# Single-residue changes in a nanobody designed against an RTX toxin-activating lysine-acyltransferase

The target was an RTX toxin-activating lysine-acyltransferase from Comamonadaceae.

Target sequence: MTMLGEIVWLMAHSPLHKGWPMASIFQWVVPALMHKQCRLYKRDGRPVAYVAWARMSKEVEEGYVLNPRSLNPKDWTSGERGWIVDWIAPFGDSALVMKDLREGLFKDEVGRALRVKPGSDEMQIIYIHGANAAAKAQDPNLNPPVDLEGASKRAEHRAQLNTPAAAA

Starting nanobody, numbered sequentially along the chain: QLQLQESGPGLVKPSETLSLTCTVSGGSISKRVSLWGWIRQPPGKGLEWIGHIYHSGDAVYNPSLENRVTISVDTSKNQFSLKLSSVTAADTAVYYCARIHAQDNLIDHRGQGTLVTVSS

This is the structural model for those sequences.
């Protein structure tokens, strides 16, 4: 079974992923594989978890937080801002994945993720960091919060410039 | 305040079925990003995930237990349950029910736990 097949098998065991259309595999899984910005975890030869990440420019990040579906394959390597964009661990292995990311793969880095609050449709940004990156995470010059209000205003301004009325 | 309370017999005979219920209060079991799970801790060992269920009835089980385990949900009673068949002394553990966030699969609330002993 190819790595893509193993990831799809994991998706079938995840309530959030099992209903994804085939197009979502092309948008969210294939770019991770092509850029090698993912990790598949196995126990006794069986897939148990998968994580994927993107590294975004500020402009891509702003688009992503306003509309996650705006992320195109080339955007996964657009900059230096680390984002966990997918997480599949249907068999109780998330602590193992978190340990690997914090203490190994991303030990010196900061990162972000989008999370839906339990009991609502509200999206929130989660700020995370590796085991050696607490000081970097706390420094607003090195890890500034995403400016959601400013991102919205910049997106609205760009839309006005691209309409016939704005062009006049 | 979300609260989870395990209930069920604390003593089960070998070869019989262990049966536990988790009663959820202070929140609804039918939420979109919530999974409802069972974990256990055998004496002197680490935590072991047993499985979880979505309010739709879709369940996922630890592969090592899947032939013996059933998790069910009753949305009208705001409860979910565990049945583990053909128990042996190896199934003696503290059993916890939990709410799991479906995006990261991490526990965000856990019950106090109930000891279940498998003994003649």

All structures and binding effects described here were computed, and none was measured experimentally.

## 1. D58S

For D58S in CDR2, the model predicted impaired binding to the target. D58 had formed a salt bridge with target K18, which a short, neutral serine could not reproduce. The mutant had no reliable binding pose, probably reflecting the lost charge pair, and the starting design remained the current lead.

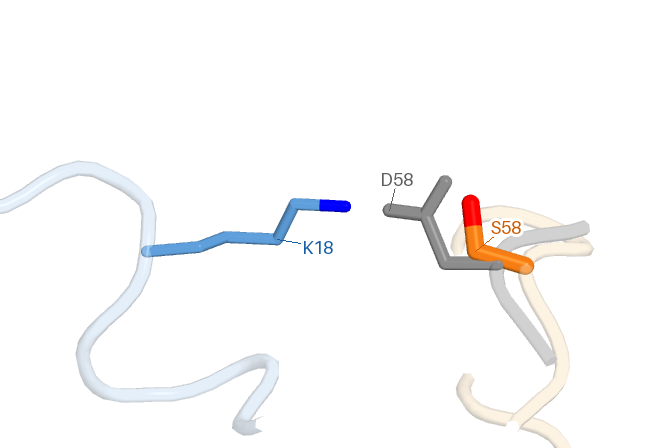
D58S overlaid on the earlier design's pose, with the old side chain in gray, the new one in orange and target K18 in blue. In every panel, a dashed line is a polar contact in that particular model; the discussion ignores those that don't recur across predictions.

## 2. D104H

D104H in CDR3 appeared to hurt predicted binding. The D104 backbone had hydrogen-bonded to target W87 and S94, whereas the mutant could not be placed with confidence. Histidine has the same backbone groups, so the aspartate side chain presumably contributed through its charge or by shaping the loop.

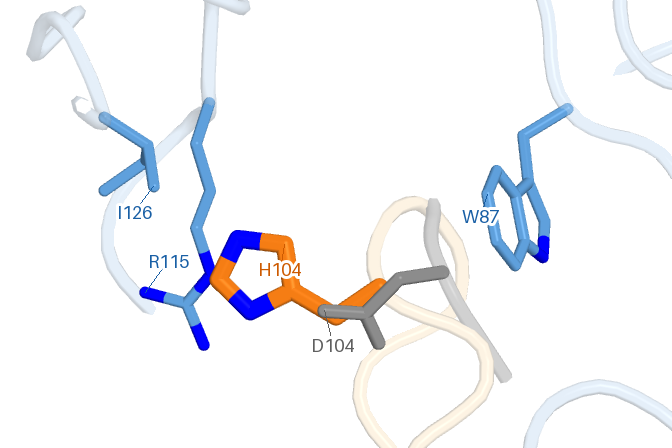
D104H overlaid on the earlier pose, with target W87, R115 and I126.

## 3. H101Q

Predicted binding deteriorated after H101Q in CDR3. H101 had rested against target R115 and P118 while hydrogen-bonding to the V116 backbone. Glutamine offered hydrogen-bonding groups but no flat ring, and the resulting uncertain pose suggested that polarity alone was insufficient.

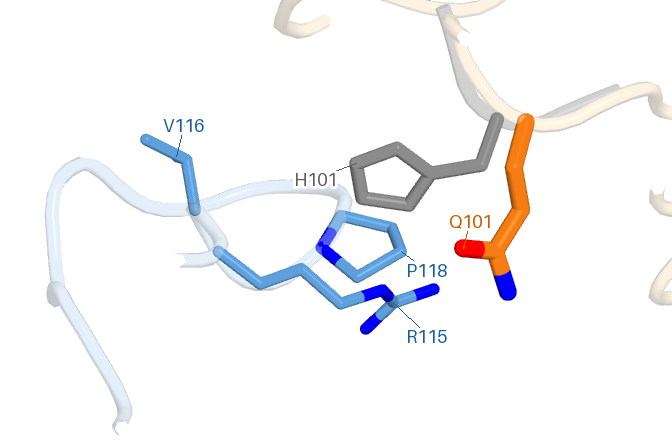
H101Q overlaid on the earlier pose, with target R115, V116 and P118.

## 4. H101I

The model returned weaker binding for H101I, with no dependable pose. Isoleucine supplied nonpolar bulk, but its branched side chain could neither hydrogen-bond to target V116 nor present a flat face to R115 and P118. Hydrophobicity alone therefore also seemed insufficient.

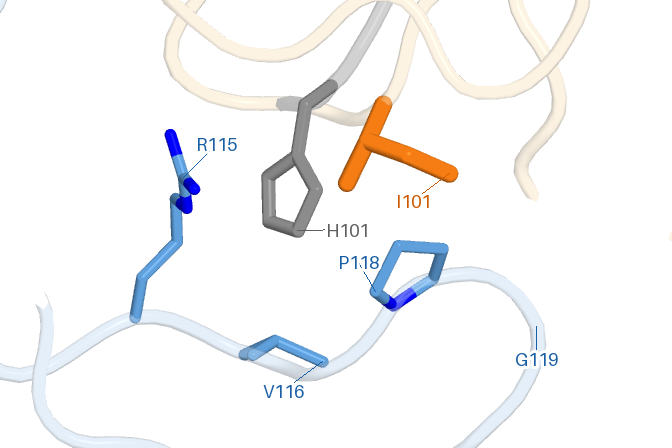
H101I with target R115, V116, P118 and G119.

## 5. H101S

H101S seemed to harm computed binding, and the complex was poorly defined. Serine was probably too short to span the space between target R115 and P118. Taken together, the replacements at this position suggested that histidine fitted because it combined a planar ring with a hydrogen-bonding nitrogen.

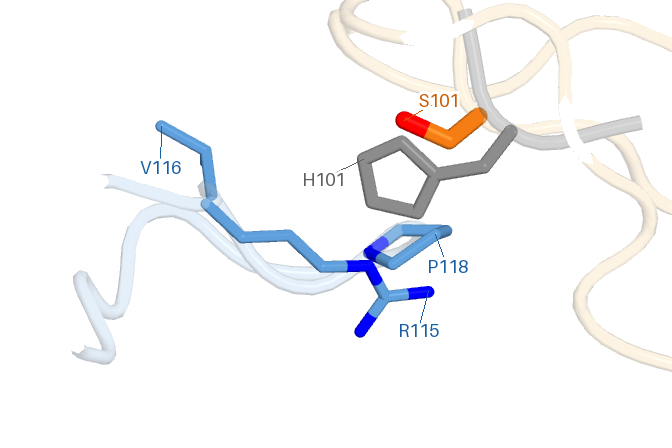
H101S with target R115, V116 and P118.

## 6. D104G

Modelled binding declined after D104G. Glycine could in principle have kept the backbone hydrogen bonds to target W87 and S94, yet no convincing pose emerged. Removing the side chain took away a negative charge and may also have loosened CDR3.

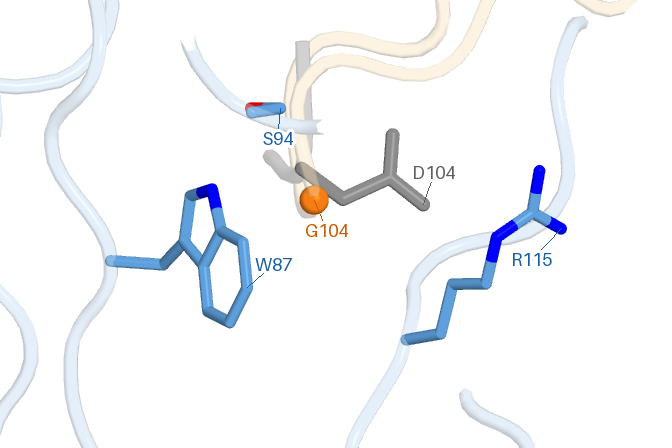
D104G overlaid on the earlier pose, with target W87, S94 and R115.

## 7. D104L

The prediction for D104L was poorer binding, with the nanobody's placement unresolved. Leucine branches at the same carbon as aspartate but is nonpolar, so a similar shape apparently could not sustain the contacts with target W87 and S94. Like histidine and glycine, it lacked the carboxylate.

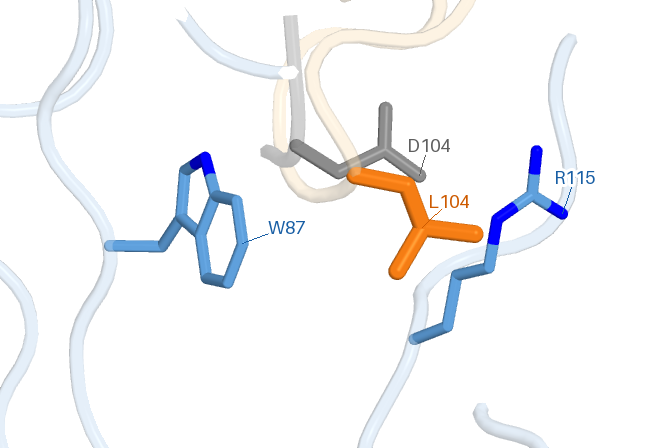
D104L overlaid on the earlier pose, with target W87 and R115.

## 8. H52L

H52L in CDR2 appeared detrimental to predicted binding, leaving the starting design as the current lead. H52 had only grazed target P90, and the mutant gave no trustworthy pose. So slight a contact did not explain the loss.

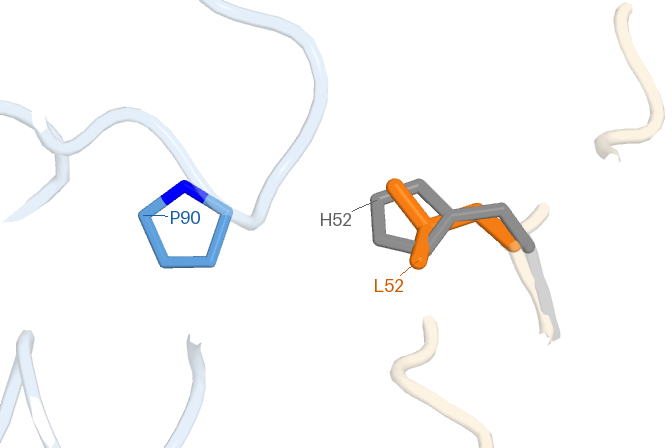
H52L overlaid on the earlier pose, with target P90.

## 9. V33Y

Predicted binding improved greatly after V33Y in CDR1. Valine had packed against target V116 alone, whereas tyrosine kept that contact and also reached target L16. The larger aromatic side chain probably helped by bridging hydrophobic residues on a strand and a loop of the target. This mutant became the current lead, and V33Y was carried forward.

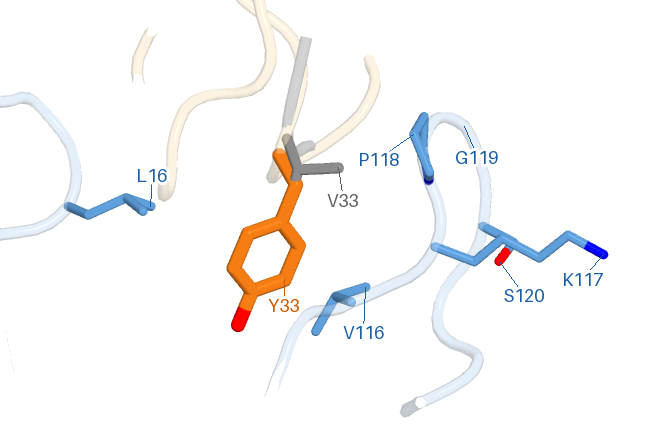
V33Y with target L16 and V116 through S120.

## 10. D104K

For D104K, the model indicated severely impaired binding. In the current lead, D104 formed a salt bridge with target R115 in addition to its backbone hydrogen bonds. The mutant had no reliable pose, plausibly because lysine replaced that attraction with repulsion. Every replacement tried here was consistent with a preference for negative charge.

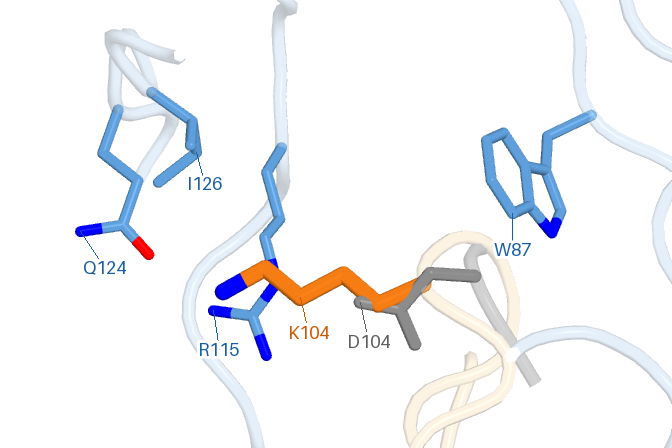
D104K overlaid on the earlier pose, with target W87, R115, Q124 and I126.

## 11. N105M

N105M in CDR3 seemed to weaken modelled binding. In the current lead, N105 lay against target A89 and hydrogen-bonded to its backbone. Methionine kept the packing and extended it to target P90, but gave up the hydrogen bond. The added nonpolar contact apparently did not compensate.

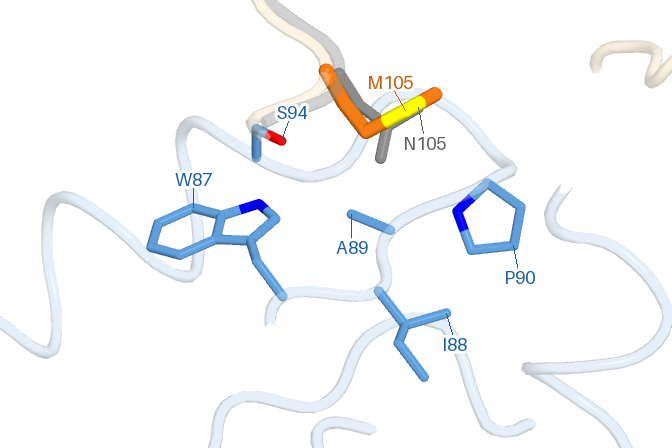
N105M with target W87, I88, A89, P90 and S94.

## 12. Y54F

Computed binding remained comparable after Y54F in CDR2. Both rings packed against target P15, suggesting that the aromatic surface made the contact and the hydroxyl added little. The change was not carried forward.

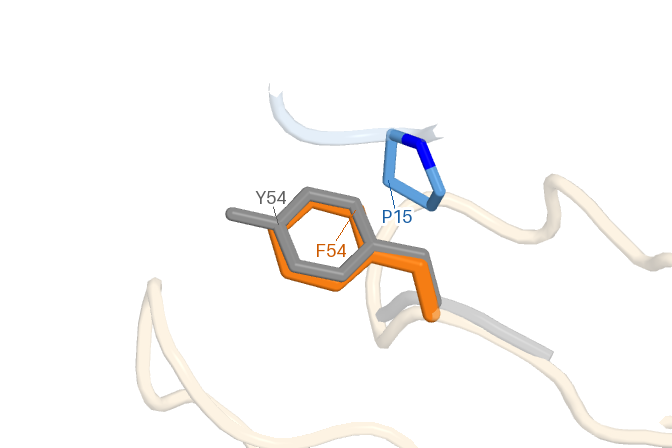
Y54F with target P15.

## 13. L35I

The model predicted much weaker binding for L35I in CDR1. Leucine had sat against target P15, whereas isoleucine made no persistent contact with the target. These residues share size and hydrophobicity, so moving the branch point closer to the backbone probably spoiled a close fit.

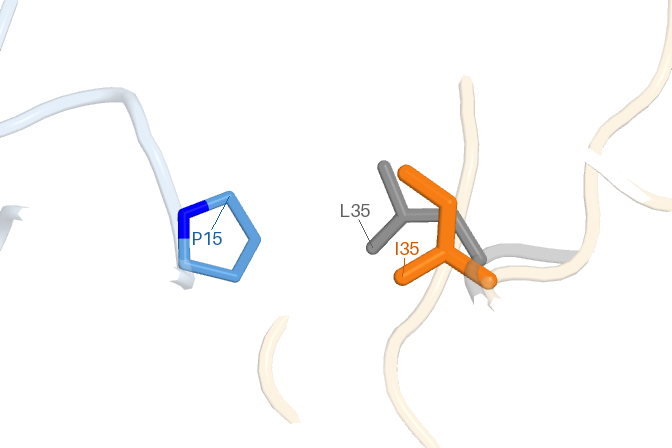
L35I with target P15.

## 14. Y61F

Y61F in CDR2 seemed not to matter for predicted binding. Tyrosine and phenylalanine each merely brushed target F91, consistent with a peripheral position where the hydroxyl had little role. The current lead kept Y61.

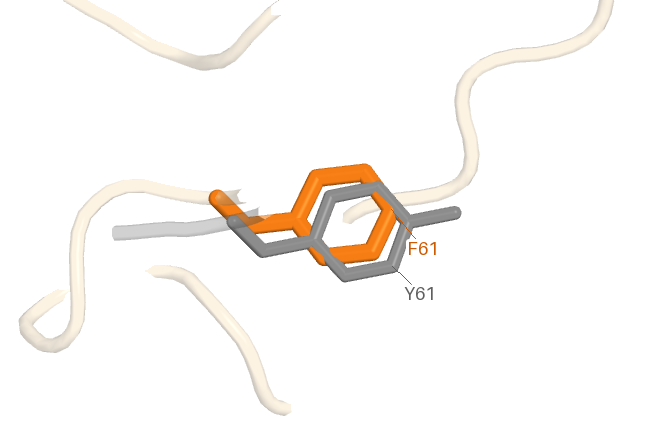
Y61F, with no target residue close enough to be drawn.

## 15. R32S

Modelled binding deteriorated sharply after R32S in CDR1, and the pose became uncertain. R32 had formed a salt bridge with target D121 in the starting design, but in the current lead it made only glancing contact with target L16. That contact did not account for so large an effect, although an indirect role in supporting CDR1 was possible.

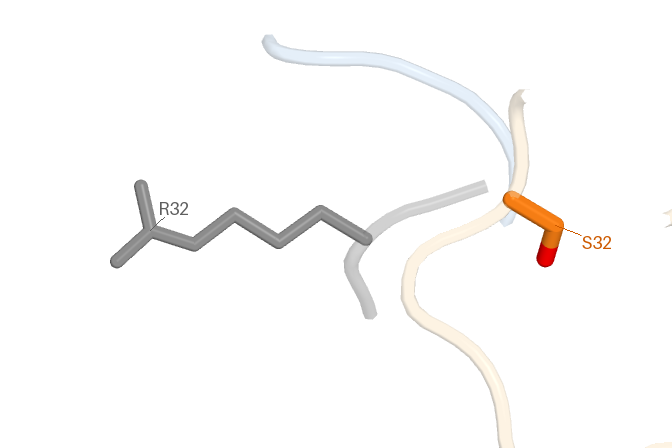
R32S overlaid on the earlier pose, with no target residue close enough to be drawn.

## 16. K31Y

The prediction for K31Y in CDR1 was improved binding. Lysine had scarcely reached target G119, whereas tyrosine packed against target G119 and S120 and hydrogen-bonded to the backbone of K117, G119 and S120. Binder H101 also gained packing against target V116. A rigid ring with a polar tip probably suited this loop, where glycine leaves the backbone accessible. The mutant, carrying both K31Y and V33Y, became the current lead.

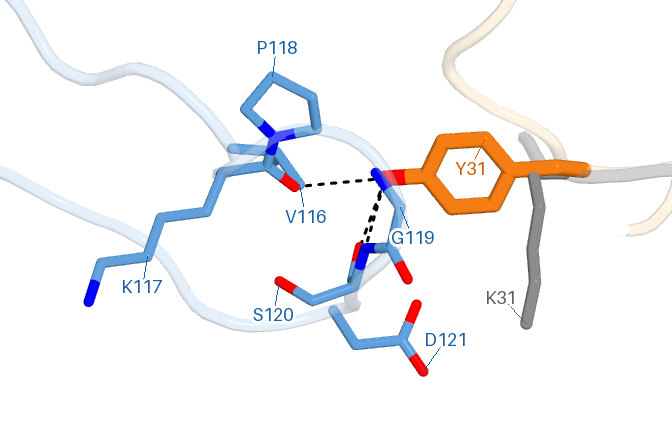
K31Y with target V116 through D121.

## 17. A102M

A102M in CDR3 appeared to hurt predicted binding severely and was not retained. Alanine had rested against target L16, and methionine contacted both L16 and P15. Elsewhere, however, binder Y31 lost its hydrogen bond to target G119, and binder Y33 and H52 lost their packing against target L16 and P90, respectively. The longer side chain probably crowded the interface and displaced these contacts.

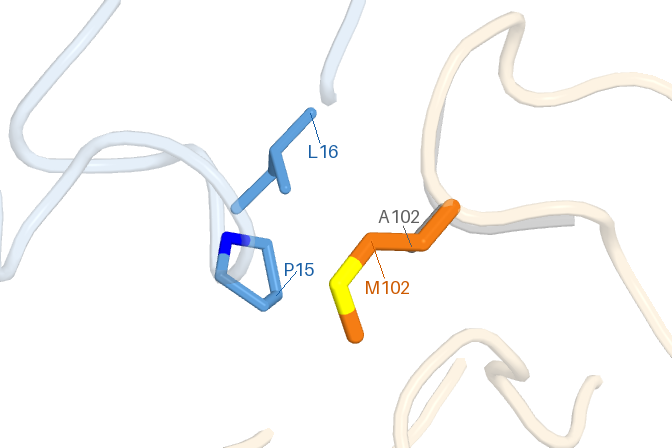
A102M with target P15 and L16.

## Final design and preferences of the target

The best design combined K31Y and V33Y and was predicted, with a confidently modelled interface, to bind far better than the starting nanobody.

Final sequence: QLQLQESGPGLVKPSETLSLTCTVSGGSISYRYSLWGWIRQPPGKGLEWIGHIYHSGDAVYNPSLENRVTISVDTSKNQFSLKLSSVTAADTAVYYCARIHAQDNLIDHRGQGTLVTVSS

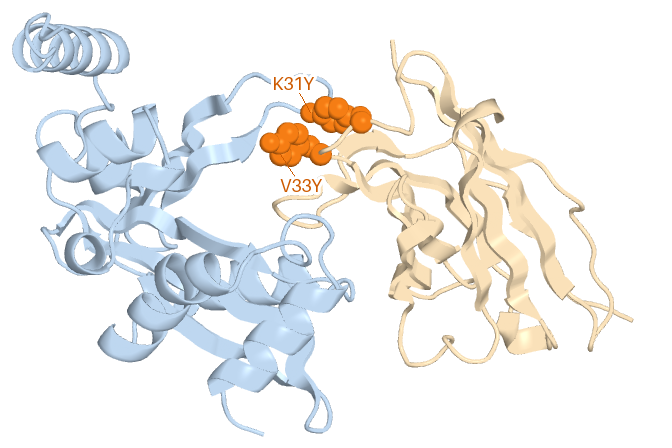
The whole final complex, with the target in pale blue, the binder in pale orange and the side chains introduced by K31Y and V33Y as orange spheres.

In CDR1, the predictions favored tyrosine at position 31 to engage the backbone of the target's K117 to S120 loop, and at position 33 to bridge target L16 and V116. They also favored leucine at 35 against target P15 and, for reasons the contacts left unclear, arginine at 32.

In CDR3, they favored histidine at 101 against target R115, V116 and P118, a small residue at 102, aspartate at 104 near target R115, and asparagine at 105 beside target A89. In CDR2, the preferences were histidine at 52 near target P90 and an acidic residue at 58 opposite target K18, with either tyrosine or phenylalanine accepted at 54 and 61. Binder W49 and V60 covered the target loop around F91, and binder Q103, L106 and D108 added further contacts, but these positions were not varied.

The predictions argued against removing or reversing paired charges, trading hydrogen bonds for nonpolar bulk, shifting the branch point at 35 and enlarging 102 to methionine. Added bulk was favored where it reached more of the target while leaving the existing contacts intact.